The target is RimM, a ribosome maturation factor from Spiroplasma.

Target sequence: MENLIKVFTIKKPHGIKGELKVISLINLKTYATVDNKLAFIKIGEIFNPVTVEKVFGTIDKLVMRLKEYRNINDVTKFQGCDVYFKKDDIGDVPVLTSLIGYQVIKDDEIIGTVIDQLETKAHPVLRIKGLDNDQIMLIPIVKEYVQAIDELTERVILDKVI

Starting minibinder, 92 residues: GEIYELEAPLEGEVPVFASYPIDLAEKFMNRVIERMKEKGIPFRYAIVRPKGEDYAVIDFYINEKYEDEVIDILSDVMYEMEEEEAEEEENN

Here is the predicted structure of the unmutated complex.
Amino acid sequence: MENLIKVFTIKKPHGIKGELKVISLINLKTYATVDNKLAFIKIGEIFNPVTVEKVFGTIDKLVMRLKEYRNINDVTKFQGCDVYFKKDDIGDVPVLTSLIGYQVIKDDEIIGTVIDQLETKAHPVLRIKGLDNDQIMLIPIVKEYVQAIDELTERVILDKVI
Amino acid sequence: GEIYELEAPLEGEVPVFASYPIDLAEKFMNRVIERMKEKGIPFRYAIVRPKGEDYAVIDFYINEKYEDEVIDILSDVMYEMEEEEAEEEENN
Repeated sequence: MENLIKVFTIKKPHGIKGELKVISLINLKTYATVDNKLAFIKIGEIFNPVTVEKVFGTIDKLVMRLKEYRNINDVTKFQGCDVYFKKDDIGDVPVLTSLIGYQVIKDDEIIGTVIDQLETKAHPVLRIKGLDNDQIMLIPIVKEYVQAIDELTERVILDKVI
Repeated sequence: GEIYELEAPLEGEVPVFASYPIDLAEKFMNRVIERMKEKGIPFRYAIVRPKGEDYAVIDFYINEKYEDEVIDILSDVMYEMEEEEAEEEENN
């Protein structure tokens, strides 16, 4: 039959026009992947078809708009329900390895720790807290700056030239 | 040692994102920017247009204390543009 995967849990309505706050249960590279896709909200044992129009917000505060619903009174029944998508409709589910907590190495010395990973127009950027607590560095993940990422030792190795 | 320090971002910066069809993405982005400027919310932004796709993703980098307000701005602008598109289709 269809391969459904659980992607969101609905927390509560957002606003009065039928938007819903959701928690993402998987790490998608971009939530535009789910835009205008058929989804299923499970209520009890019944999978109710809906069209997800857009998902927006922050990773920790996602908001989902449904095409069919524009009134808070019509969506309160979805509170606490899980949202499923066909696996084929969302493609390969990319799981980005989080580099948060990785040590940053330059010239064989630890110079800081990754405390955040920011998305930008062209490439992700690492926010690095230096050994001195008042220093913050932003390093793009590009070959001009990042020589290697070692997942086994949890280290980001910077290019000697930079 | 010679370490090239990049300029630090605003402390507590987080991305707030949305997507739009390519032909509407800049309109959406500019309206959100206008609202953020009116409210005095500092921001940076990026727009990504994946190759071969018909949509763009807009990221607004703002201080986390403005998260709820900016999310509400995004929602409001989305509804405004939806209403305008419906009116234009009726008049054309």

The site centers on target F56, G57 and T58, with Y31 and A32 nearby and a polar border that includes E19, K54, K61, R65 and R70. The binder's first strand hydrogen-bonds to the backbone of target G57, while its second helix lies across target F56 and reaches the charged border.

All structures here are modeled, so read every effect on binding as a prediction, not a measurement. Each design mutates the incumbent, the best binder so far, and residues belong to the binder unless marked as the target's.

The first design is E7V+Y61S+E82Y. E7 has no regular partner, Y61 grazes target T120, and E82 forms salt bridges with target R65 and R70. The variant's predicted grip is far looser than before. It finds no reliable pose, so the loss of those salt bridges is only a plausible cause.

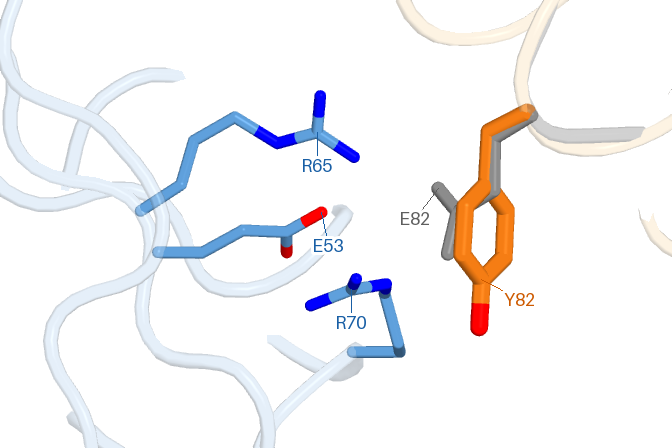
E82Y is overlaid on the earlier pose near target E53, R65 and R70, with the old side chain gray, the new one orange and target residues blue. Each close-up shows one of several predicted models, with close polar atoms joined by dashes; the description keeps to bonds found in a majority of the models.

I47V+I71V shortens two isoleucines. I47 brushes target K121, and I71 rests against target G57 and K61. Modeled in complex, the variant seems a weaker binder. The pose shifts, V47 has no lasting contact, and V71 only skims target H14, F56, G57 and V63. Valine may be too short to fill the space under the helix.

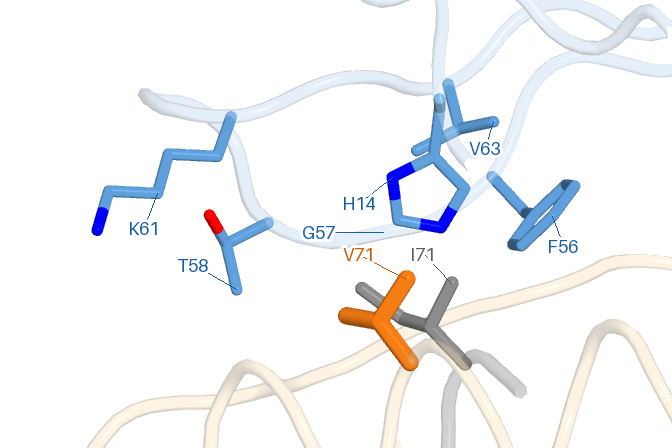
I71V is shown with target H14, F56, G57, T58, K61 and V63.

Next comes Y55E+D59G+S75A. Y55 leans on target A32, D59 has no regular partner, and S75 touches target F56 and hydrogen-bonds to target E19. The modeled complex appears much less stable than the incumbent's. In a different pose, E55 sits near the like charge of target D35, A75 loses the hydrogen bond, and G59 grazes target L152. Repulsion and the missing hydroxyl probably both hurt, and glycine may loosen its strand.

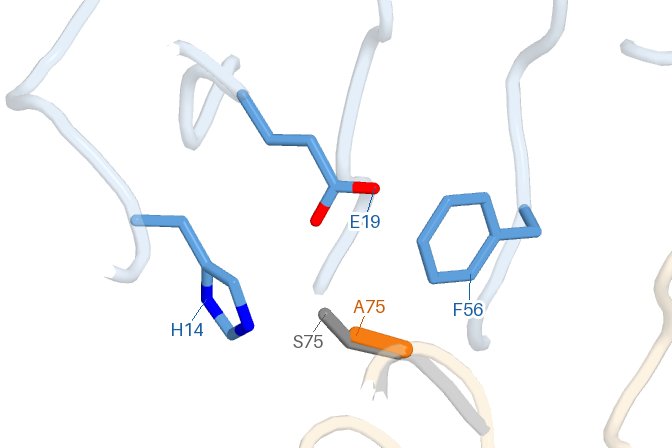
S75A appears beside target H14, E19 and F56, with the old binder overlaid on the new pose.

In Y20W+I47E, the original tyrosine lies against target K54 and the isoleucine brushes target K121. Predicted binding is much lower. Both replacements keep those contacts, but S19 and Y55 leave target A32, and S19 loses its backbone hydrogen bond to target K54. The larger ring or the new charge may displace the sheet.

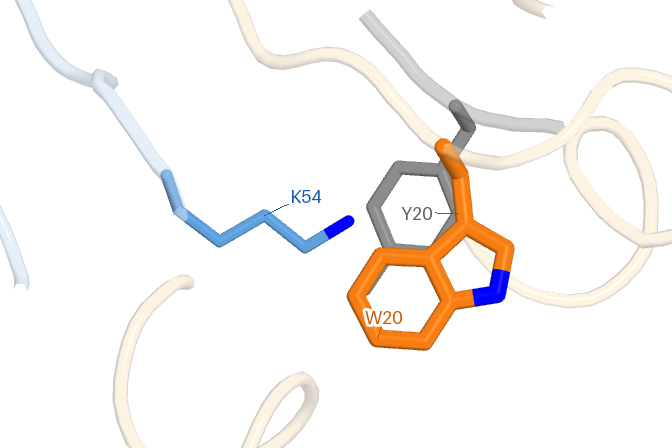
Y20W is shown next to target K54.

Consider Y4H+F17Y+Y79K. Y4 has no lasting contact. F17 nestles among target Y31, F56, G57, T58 and L62, pairing backbones with that glycine. Y79 hydrogen-bonds to target E19 and the backbone of target K17, and touches target R65. The computed change in binding is a large decrease. No dependable pose emerges, though a hydroxyl could crowd the phenylalanine's niche and lysine could repel target K17 and R65.

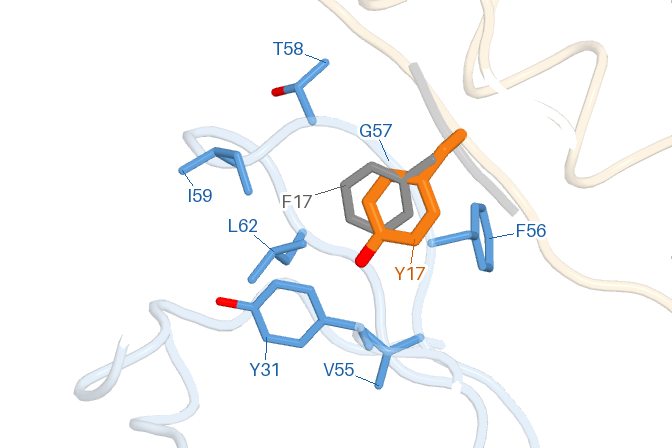
F17Y is overlaid on the earlier pose among target Y31, F56, G57, T58 and L62.

I3V+F17R changes I3, which has no regular partner, and the ring lodged by target Y31 and L62. The predicted hold on the target is far looser. V3 grazes target K29. R17 keeps the backbone pairing, touches target Y31 and bonds to the backbone of target K29, but gives up the ring's other packing. A flexible, charged side chain seems a poor substitute in this largely nonpolar niche.

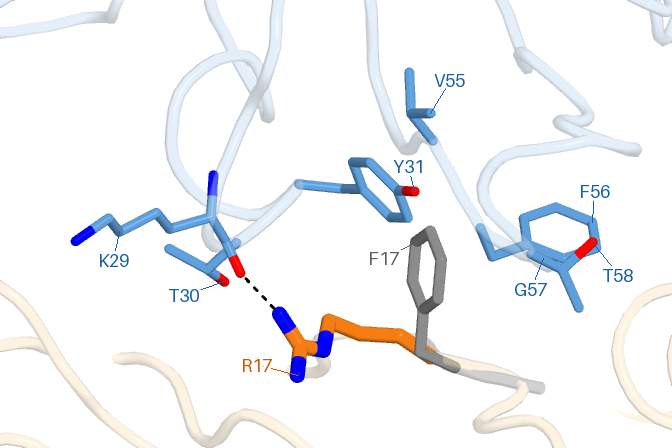
F17R is shown with target K29, Y31, F56, G57 and T58.

In A18K+M78I, the alanine just reaches target F56, while the methionine lies across target K54, F56 and R65. The modeled variant looks like a much weaker binder. I78 keeps the same partners. K18 gains a salt bridge with target D35 but sits near positive target K54, and S19 loses its hydrogen bonds to both. A new salt bridge may cost more than it brings when it disturbs existing bonds.

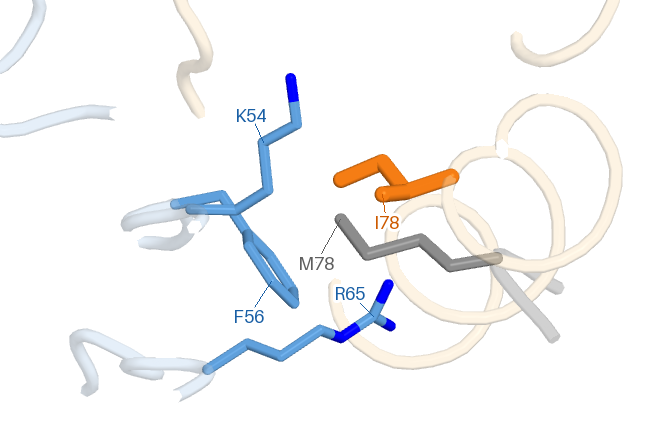
M78I is shown against target K54, F56 and R65.

L6Y+S19E+A46K alters two residues without lasting contacts, along with S19, which touches target A32 and hydrogen-bonds to target D35 and K54. Expected binding is far lower. Y6 meets target L138, and K46 finds no partner. The new glutamate bonds to target T30 and the backbone of target Y31 and A32, replacing the serine's hydrogen bonds. Its length and charge may suit the spot beside target D35 poorly.

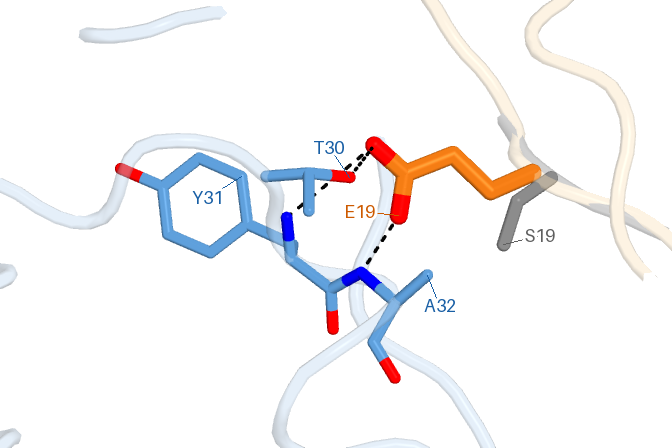
S19E appears with target T30, Y31 and A32, with the old binder overlaid on the new pose.

Now take M29A+L74F. M29 has no regular partner, and L74 rests on target F56. The computed change in binding is an increase, and this design becomes the incumbent. A29 stays out of contact, F74 lies against target F56, and a shift in pose brings Y79 onto target R70. Packing between aromatic rings is the likely benefit, although neither mutation is tested alone.

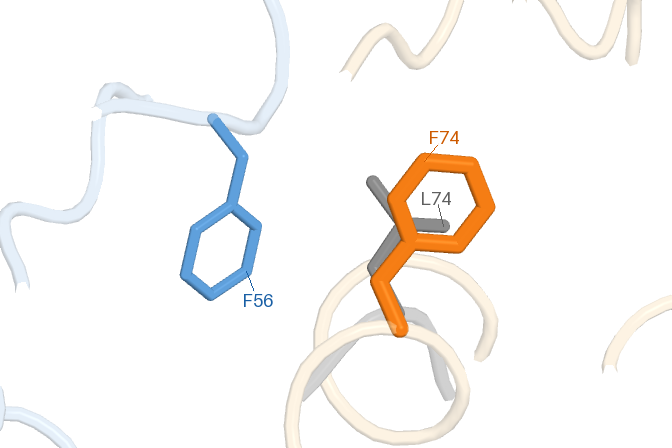
L74F is shown beside target F56.

V14D+F17Y+E82D changes a valine touching target K121, the ring beside target Y31, F56 and L62, and the glutamate bridging target R65 and R70. The predicted grip is far looser than the incumbent's. D14 loses its contact, Y17 trades target F56 and L62 for target I59, and D82 bridges only to target R65. Aspartate is probably too short to serve both arginines, but any of these losses could matter.

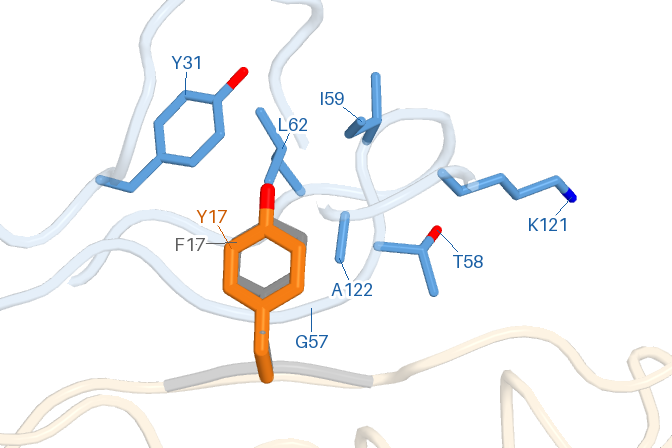
F17Y appears among target Y31, G57, T58, I59 and L62, with the old binder overlaid on the new pose.

In I3G+P15M, the isoleucine has no lasting contact and the proline skims target G57 and T58. The modeled complex appears about as stable as the incumbent's, and the mutations are not kept. M15 touches the same residues just as lightly, while V14 settles against target T58. These peripheral positions seem tolerant of change.

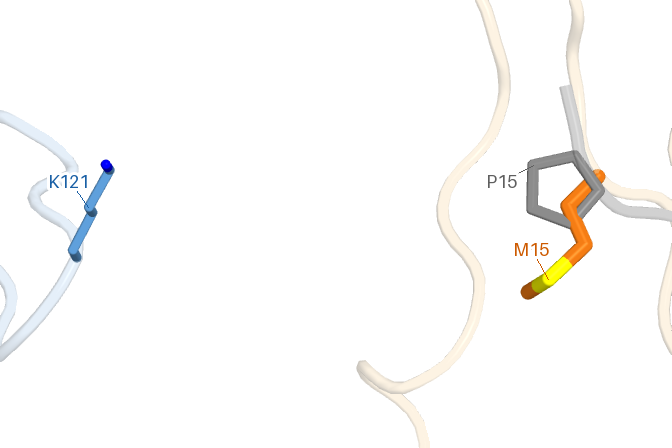
P15M is shown with target K121.

F17N+S19Y replaces both the ring beside target Y31 and L62 and the serine bonded to target D35 and K54. Predicted binding is much lower. There is no trustworthy pose to inspect, but asparagine would offer little nonpolar surface, and tyrosine may not fit where serine does.

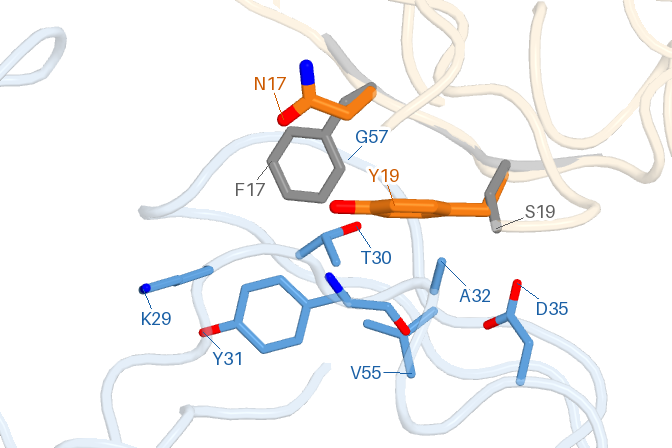
F17N+S19Y is overlaid on the earlier pose near target Y31, A32, D35 and G57.

P15M+A46G changes the proline that grazes target G57 and T58, plus an alanine with no regular partner. Computed binding is essentially unchanged, so the incumbent stays. The pose shifts and V14 again meets target T58, while M15 remains marginal and G46 makes no lasting contact. The added valine contact apparently counts for little.

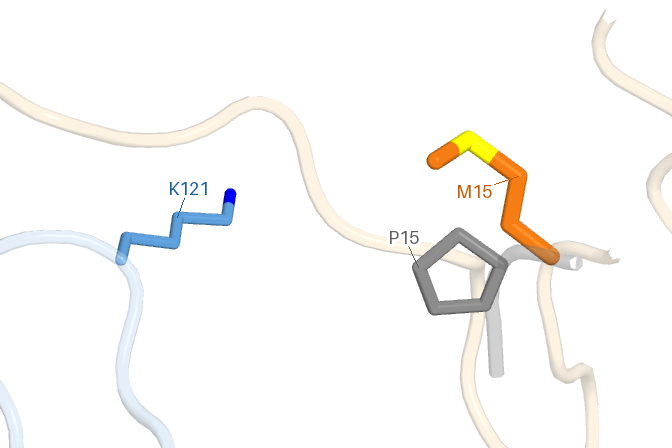
P15M is drawn alongside target K121.

In S19G+I71K+F74Y, the serine bonds to target D35 and K54, the isoleucine rests on target G57 and K61, and the phenylalanine meets target F56. The predicted hold is far looser, and the model cannot place the binder reliably. Glycine removes a hydrogen-bonding side chain, lysine may repel target K61, and tyrosine adds polarity to a nonpolar contact, but their effects cannot be separated.

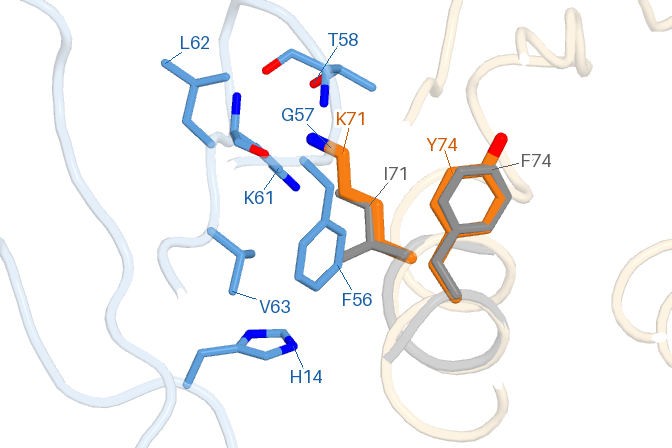
I71K+F74Y is overlaid on the earlier pose near target H14, F56, G57 and K61.

E5H+L10R+P15M changes two loop residues without lasting contacts and the proline that skims target G57 and T58. Modeled in complex, the variant seems a stronger binder, and it becomes the incumbent. H5 and R10 find no regular partners and M15 stays marginal, yet Y4 now lies against target K29 and T30, and V14 against target T58. Since the earlier P15M designs are neutral, the loop mutations may help by repositioning Y4, although their own contacts do not explain the gain.

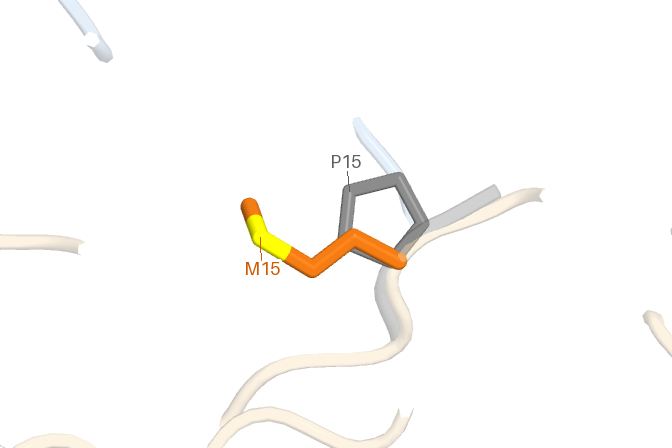
P15M appears with the old binder overlaid on the new pose and no target residue near enough to draw.

E67Y+I71T+Y79D alters the second helix. E67 hydrogen-bonds to target T58 and touches target K61, I71 rests on target G57, and Y79 lies against target K17, E19 and R65. The modeled complex appears much less stable than the incumbent's. Y67 bonds to the backbone of target K61, T71 bonds to target H14, and D79 forms salt bridges with target K17, R65 and R70, while Y4 loses its contacts. Polar groups must shed water to pair, so the new bonds may not repay the lost packing.

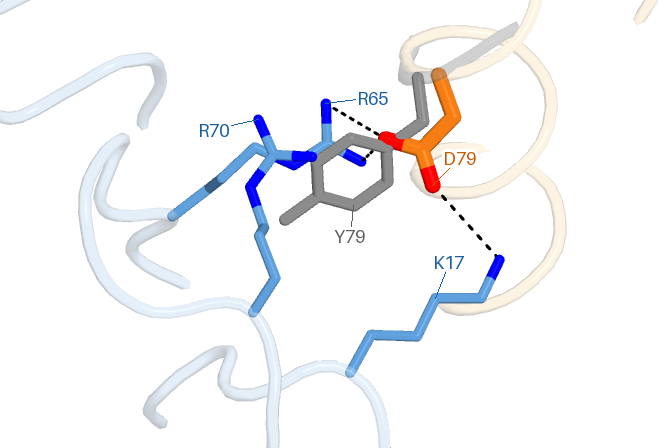
Y79D appears with target K17, R65 and R70, with the old binder overlaid on the new pose.

The best design overall carries E5H+L10R+P15M+M29A+L74F. It is predicted to bind better than the starting design, with a confidently modeled interface.

Final sequence: GEIYHLEAPREGEVMVFASYPIDLAEKFANRVIERMKEKGIPFRYAIVRPKGEDYAVIDFYINEKYEDEVIDIFSDVMYEMEEEEAEEEENN

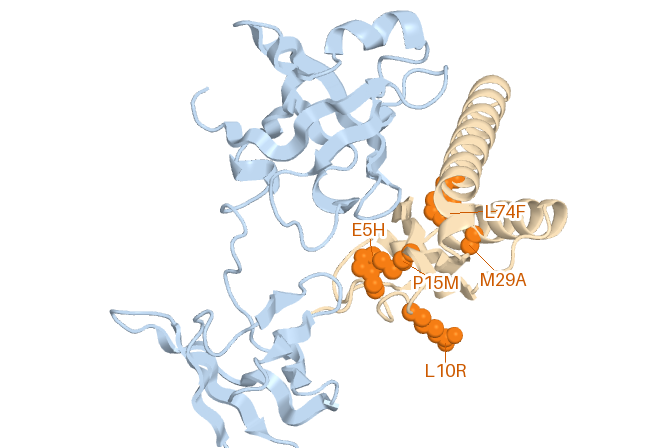
The whole final complex shows the target in pale blue and the binder in pale orange, with side chains that differ from the start as orange spheres.

The predictions favor a binder that holds the region around target F56 with both a strand and a helix. On the strand, they favor phenylalanine at 17, packed by target Y31 and L62 and paired with the backbone of target G57, and a small hydrogen-bonding serine at 19 for target D35 and K54. Y20 and Y55 add packing on target K54 and A32, and a loop that brings Y4 to target K29 and T30 may help.

On the helix, they favor a full-sized isoleucine at 71, phenylalanine at 74 and methionine at 78 against target F56, and hydroxyl-bearing S75 and Y79 near target E19. At 82, they favor an acid long enough to reach target R65 and R70. Because the mutations come in groups, these individual preferences remain inferences.

The predictions argue against charged or more polar side chains at 17, bulky replacements at 18 to 20, smaller or charged residues at 71, and an acid near target D35. They also disfavor giving up established packing for additional salt bridges or hydrogen bonds.